# A minibinder against a putative molybdenum carrier

The target, a putative molybdenum carrier: MQNFKIISGGQVGVDRFALDWAIKHNVPHGGWCPRGRRSEDGVIPTCYDLQETTSQSYKIRTRQNVSSSDGTLILTPSRELTGGSLLTRNYCIKLARPYLHLCPGDHWRDQIELFIKNNWIEVLNIAGPRDAADIEQFVYDVLDKVASAFAGAVALSDHA

The starting binder, 86 residues long: MTPLEQRKAEARAAMRRLQQLLRMLPRLRHYRIYGTGPEVELSDDDLADIIANLNALPGFDPNASFEEQKALIERKEAEAQAILDQ

Modelled complex:
Amino acid sequence: MQNFKIISGGQVGVDRFALDWAIKHNVPHGGWCPRGRRSEDGVIPTCYDLQETTSQSYKIRTRQNVSSSDGTLILTPSRELTGGSLLTRNYCIKLARPYLHLCPGDHWRDQIELFIKNNWIEVLNIAGPRDAADIEQFVYDVLDKVASAFAGAVALSDHA
Amino acid sequence: MTPLEQRKAEARAAMRRLQQLLRMLPRLRHYRIYGTGPEVELSDDDLADIIANLNALPGFDPNASFEEQKALIERKEAEAQAILDQ
């Protein structure tokens, strides 16, 4: 049983892909969402185990997810950070929390391994844009690598 | 959870906290020298949080030199790492 948890804000796009991935793979999930379980596509379904902040503000729940995690993965289709992805990075900087920004074309597998190990991560916040259909598979591939990184040394030593 | 497993869990949590404090310390120094951060502007509330977090570390002296303050945090990291290496 792995000792890690995926959290996000529950918004459509990268946030939701991450929670869907966690549910499918029986990985603990959570996170903070705005009061009223607000998202771009309406009320966030109750199958996502999210806590509400006291505010309807996306900014307040974004800060809460950064501060409630050990580190943040920011997953975007391009290198330039805008909107909510830039806001997430700025909160990571302000709160002195580690973060890693990845795009599909990056050599990201070793970066994930080092990020998790070097920062002692157990609760991982996932962030990225709402309009992210073009990177859905990338999000799943990244999270598959995350799960492998937490399990891999024990599982690989049993293999050998 | 065994006593060793308990100590290791506490050491991992300490490492996360100490690394956060190590990131905070040079930012406070930079802000004091330049008035703004190099990438992200810190509000008065952000600065108060940084100062409060540093002052909560046992043995931290806000009047010591930057190098002395950094060395304290690094020593505490080494202590936590020694537990993790058992």
């Amino acid at each position: 049983m792995q000792n890690f948890k995926i959290i996000s804000g529950g918004q459509v796009g990268v946030d939701r892909f991450a929670l869907d991935w966690a549910i499918k793979h029986n990985v603990p999930h959570g996170g903070w969402c705005p009061r009223g379980r607000r998202s771009e596509d309406g009320v966030i379904p109750t199958c996502y185990d999210l806590q509400e902040t006291t505010s309807q503000s996306y900014k307040i729940r974004t800060r809460q997810n950064v501060s409630s995690s050990d580190g943040t993965l920011i997953l975007t289709p391009s290198r330039e950070l805008t909107g909510g992805s830039l806001l997430t990075r700025n909160y990571c900087i302000k709160l002195a929390r580690p973060y890693l920004h990845l795009c599909p074309g990056d050599h990201w597998r070793d970066q994930i391994e080092l990020f998790i190990k070097n920062n002692w991560i157990e609760v991982l916040n996932i962030a990225g844009p709402r309009d992210a259909a073009d990177i859905e598979q990338f999000v799943y591939d990244v999270l598959d690598k995350v799960a492998s990184a937490f399990a891999g040394a024990v599982a690989l030593s049993d293999h050998a | 959870m065994t006593p060793l497993e308990q100590r290791k869990a506490e050491a991992r949590a300490a490492m996360r906290r100490l690394q956060q404090l190590l990131r905070m310390l040079p930012r406070l120094r930079h802000y004091r020298i330049y008035g703004t951060g190099p990438e992200v502007e810190l509000s008065d509330d952000d600065l108060a949080d940084i100062i409060a977090n540093l002052n909560a570390l046992p043995g931290f002296d806000p009047n010591a030199s930057f190098e002395e303050q950094k060395a304290l945090i690094e020593r505490k990291e080494a202590e936590a790492q020694a537990i993790l290496d058992q």

The site was a patch of target loops flanked by helices, and the binder's first helix covered most of it. Binder Arg12, Met15 and Arg16 gathered around target Trp120, with the arginines also pairing with nearby acids. Further along, binder Gln19, Gln20, Arg23 and Arg27 hydrogen-bonded to the target backbone. A binder loop lay against target Ile93 and Lys94, while the second and third helices contributed at the edges.

All structures and binding effects here were computed, and experiments might show something different.

## The loop and positions outside the interface

After E41R, the predicted affinity for the target was much lower. In the binder loop, Glu41 had only grazed target Lys94. Arg41 instead lay against target Asn3 and Glu122, with a backbone hydrogen bond to the latter, and the binder sat in a different pose. Reversing the charge beside a lysine may have disfavored the original arrangement.

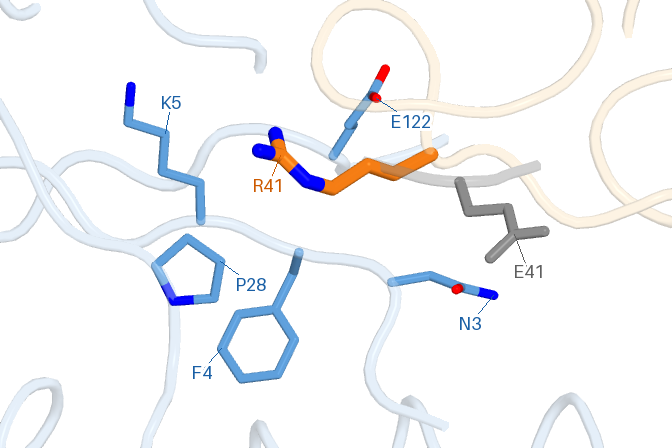
E41R, with the old binder laid onto the new pose, the old side chain in gray, the new in orange and target residues, including Asn3 and Glu122, in blue. Dashes in these pictures mark polar contacts in a single prediction; the description keeps to bonds found in a majority of the models.

With I51E, the modelled association with the target seemed to improve. Neither isoleucine nor glutamate at this second-helix position kept any contact with the target, so the interface offered no direct explanation. The mutation became part of the parent sequence, on which subsequent variants were built.

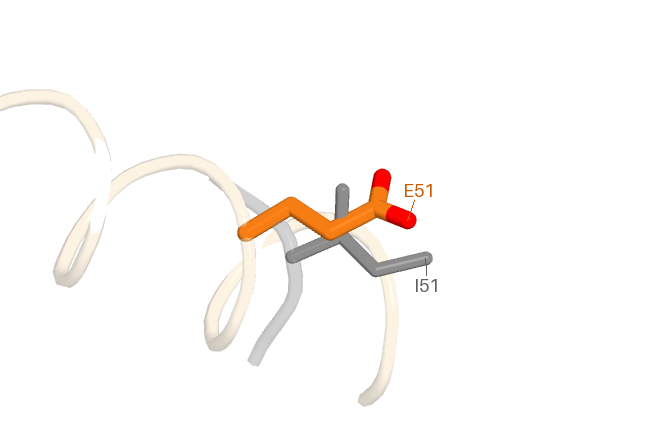
I51E, with no target residue near enough to draw.

In this binder, R29E reduced predicted binding. This first-helix position made no lasting target contact before or after, leaving the loss unexplained. Set beside I51E, it suggested that extra negative charge was not helpful in itself.

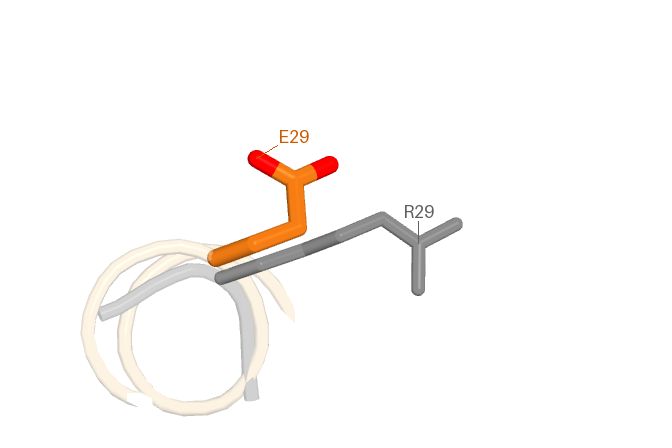
R29E, with no target residue within drawing range.

## The first helix around target Trp120

With R12N in place, binding was predicted to be far weaker than for the parent sequence. Binder Arg12 had rested on target Trp120 and formed a salt bridge with Glu122, whereas Asn12 scarcely reached either. Binder Gln19 also traded its hydrogen bond to the target Asn118 backbone for contact with Trp120, and binder Leu84 came away from that ring. The short, polar side chain apparently unsettled the whole patch.

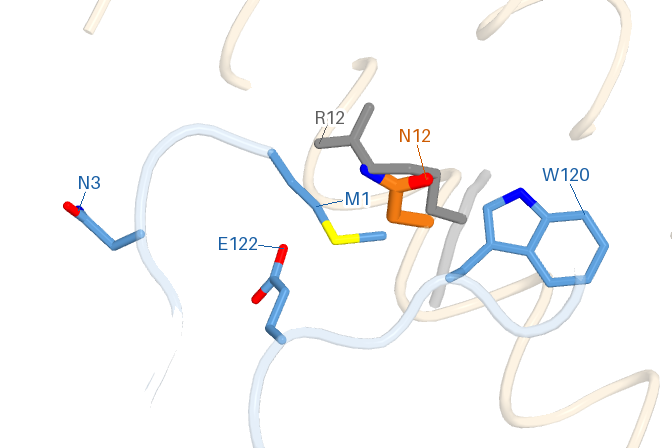
R12N beside target Trp120 and Glu122.

After R12V, the computed affinity was about the same, and the parent sequence kept its arginine. Valine also gave up the salt bridge, but it stayed against target Trp120. Comparing the two variants, I would infer that covering the indole ring mattered more here than charge, and that either a small hydrophobic group or the long arginine side chain could do it.

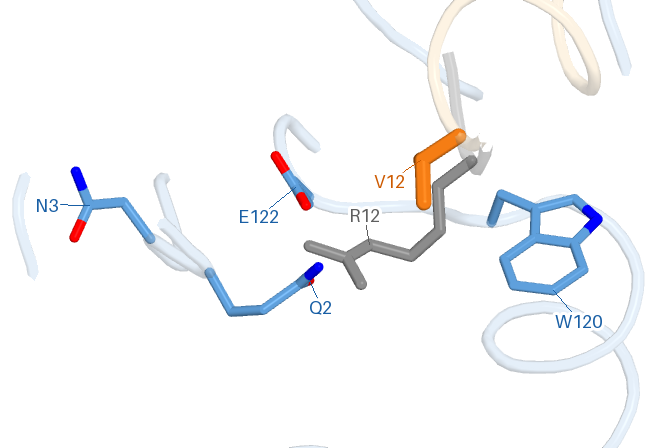
R12V beside target Trp120 and Glu122.

With Q19W, the predicted association deteriorated sharply. The amide of binder Gln19 had hydrogen-bonded to the backbone of target Asn118. Tryptophan lost that bond and only brushed target Asn118, Asn119 and Trp120, probably because its large, rigid ring found no snug place to sit.

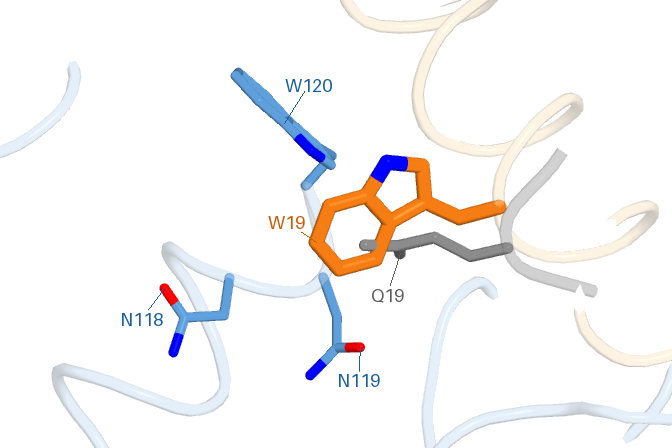
Q19W near target Asn118, Asn119 and Trp120.

In this binder, M15F reduced modelled binding. Phenylalanine lay on target Trp120 as methionine had, but binder Arg16 lost its salt bridge to target Glu122, and binder Gln19 its backbone hydrogen bond. Flexible methionine may have fitted around the indole in a way that a stiff ring could not without disturbing its neighbors.

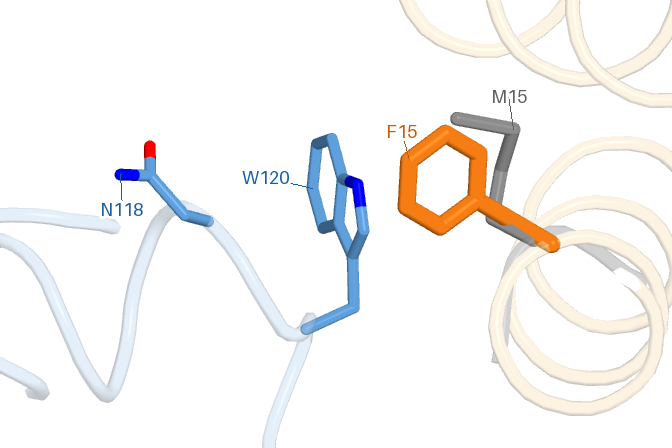
M15F with target Asn118 and Trp120.

## Along target Ile93 and Lys94

With R27M in place, predicted binding was stronger than for the parent sequence. Arg27, late in the binder's first helix, had hydrogen-bonded to the backbone of target Ile93 and leaned on Ile93 and Ala96. Met27 merely skimmed Ile93 and Lys94, so contacts alone did not account for the gain. Removing a positive charge near target Lys94 was one possible reason. The mutation was carried forward alongside I51E.

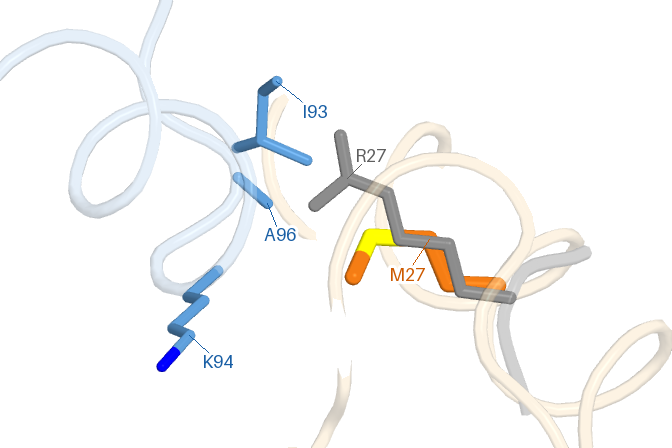
R27M near target Ile93, Lys94 and Ala96.

After V40I, the expected affinity was essentially unchanged. Both residues, in the binder loop, nestled against target Asn90, Ile93 and Lys94. The extra carbon was accommodated, and binder Gln20 and Asp46 gained packing against target Arg97 and Lys94 respectively, without evident benefit.

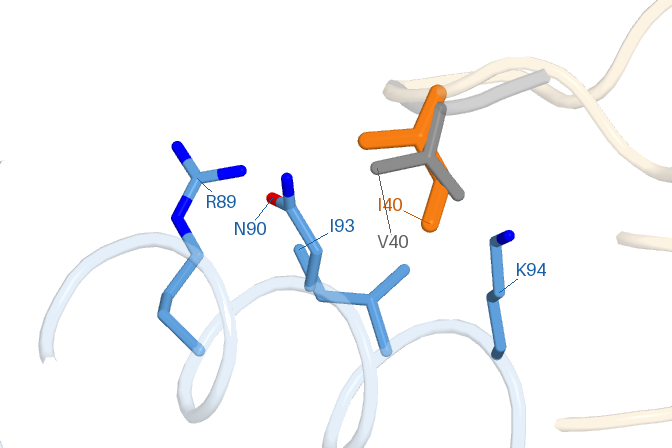
V40I with target Arg89, Asn90, Ile93 and Lys94.

## The second and third helices

With Q81M, the modelled association seemed to hold. In the parent sequence, Gln81 of the third helix hardly met target Trp120, whereas methionine settled against it. Further hydrophobic contact perhaps added little to a ring already covered by the first helix.

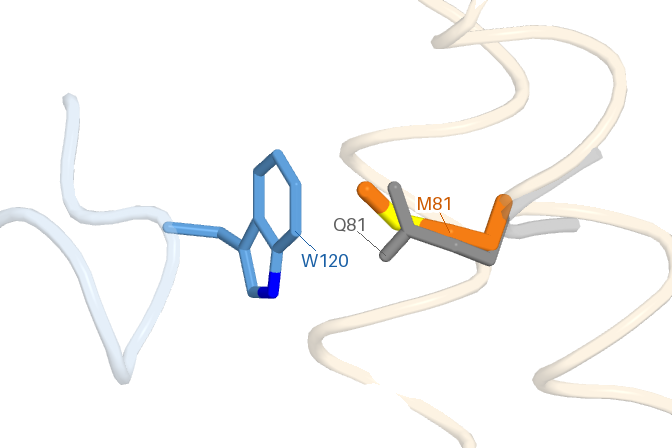
Q81M beside target Trp120.

In this binder, N53Q did not appreciably alter predicted binding. Neither amide on the second helix engaged the target steadily. Elsewhere, target Lys94 lost its salt bridge with binder Asp46 and gained contact with binder Leu42, changes that may have been minor or offset each other.

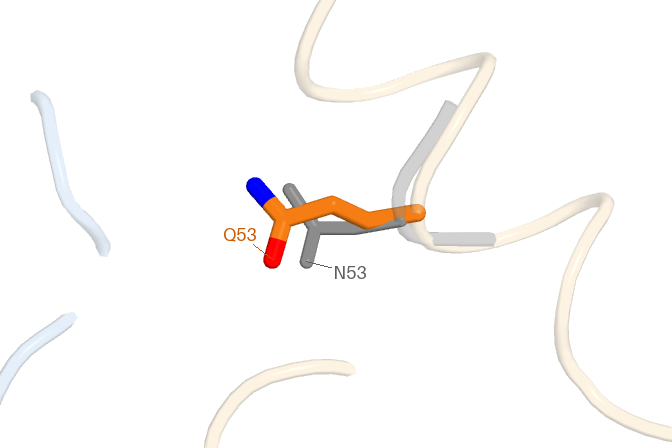
N53Q, with no target residue close enough to show.

## Back along the first helix and loop

With Q20V in place, computed binding was about the same as for the parent sequence. Binder Gln20 had hydrogen-bonded to the backbone of target Leu95 and rested on Ala96. Valine lay against target Arg97 instead, and binder Met27 closed onto Lys94. Nonpolar contact may have made up for the missing bond.

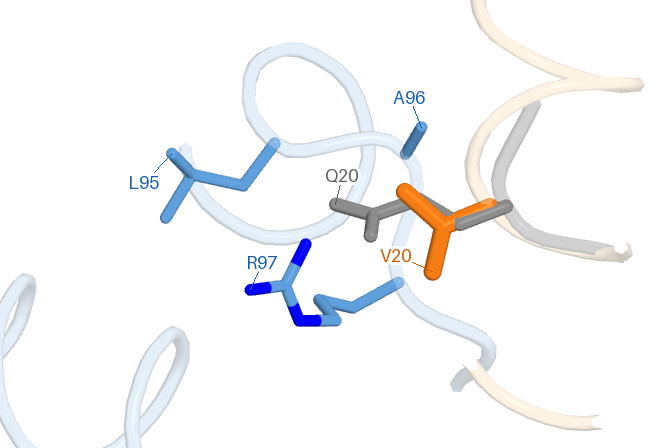
Q20V with target Leu95, Ala96 and Arg97.

After I33Q, the predicted affinity stayed about level. This first-helix position had no persistent target contact with either residue, consistent with its tolerating a polar replacement.

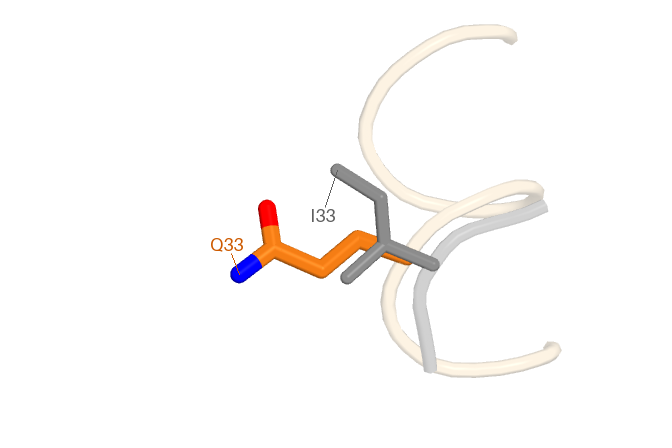
I33Q, with no target residue near enough to appear.

With Q19N, the computed association appeared to hold. The shorter amide lost the hydrogen bond to target Asn118 and made only glancing contact with Asn118 and Trp120. Since that bond could go at little apparent cost, the large penalty for Q19W more likely came from bulk.

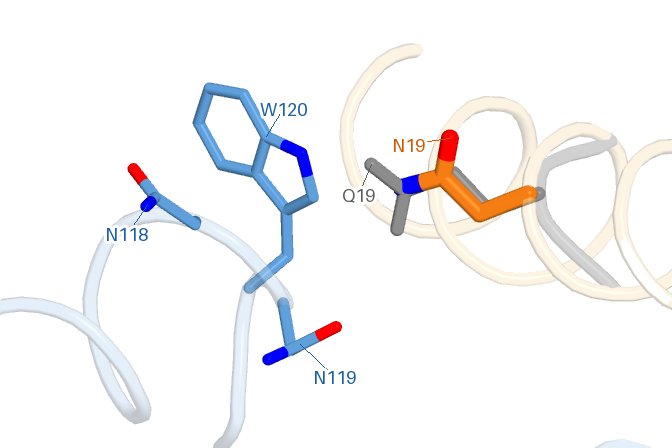
Q19N near target Asn118, Asn119 and Trp120.

In this binder, E41D left predicted binding much as it was. Aspartate, like glutamate, only grazed target Lys94 from the loop. Together with E41R, this suggested that the length of the acid mattered little, while a long, positive side chain was disruptive.

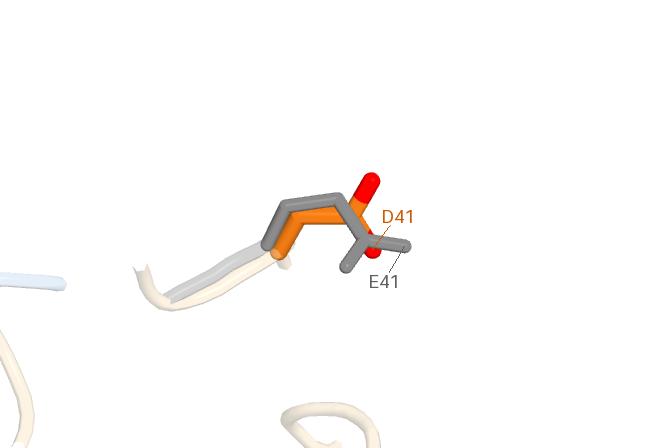
E41D, with no target residue close enough to draw.

## The complex and what the target wants

The best design carried I51E and R27M and no other mutation: MTPLEQRKAEARAAMRRLQQLLRMLPMLRHYRIYGTGPEVELSDDDLADIEANLNALPGFDPNASFEEQKALIERKEAEAQAILDQ

It was predicted to bind far better than the starting binder, and its interface was modelled with confidence. Most original contacts remained, and binder Asp49 now formed a salt bridge with target Arg63, although this could not be assigned to either mutation.

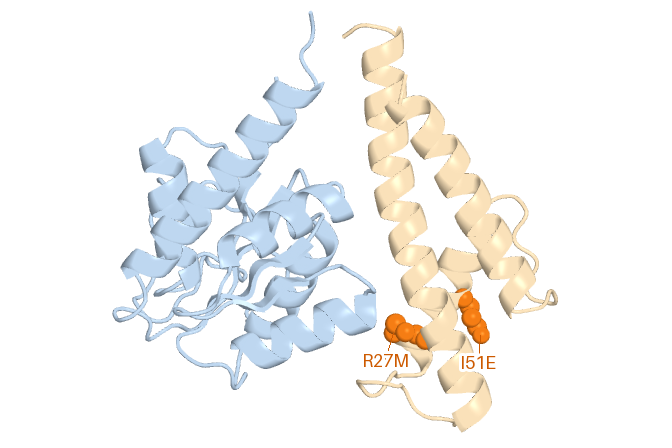
The final complex, with the target in pale blue, the binder in pale orange and the side chains changed by I51E and R27M as orange spheres.

The predictions favored a binder helix that covered target Trp120, using arginine or valine at position 12 and methionine rather than phenylalanine at 15. They accepted either amide at binder position 19 and glutamine or valine at 20, and preferred methionine to arginine at 27. In the binder loop, valine or isoleucine suited position 40, and either acid suited 41. Binder Arg16, paired with target Asp70 and Glu122, and binder Arg23, bonded to target Ala96 and Asn119, also carried the interface, though neither was varied.

The changes to avoid, by these predictions, were a short polar residue at binder position 12, bulky aromatics at 15 or 19, and arginine at 41. Away from the interface, they favored glutamate at 51 but disfavored it at 29, for reasons the contacts did not reveal.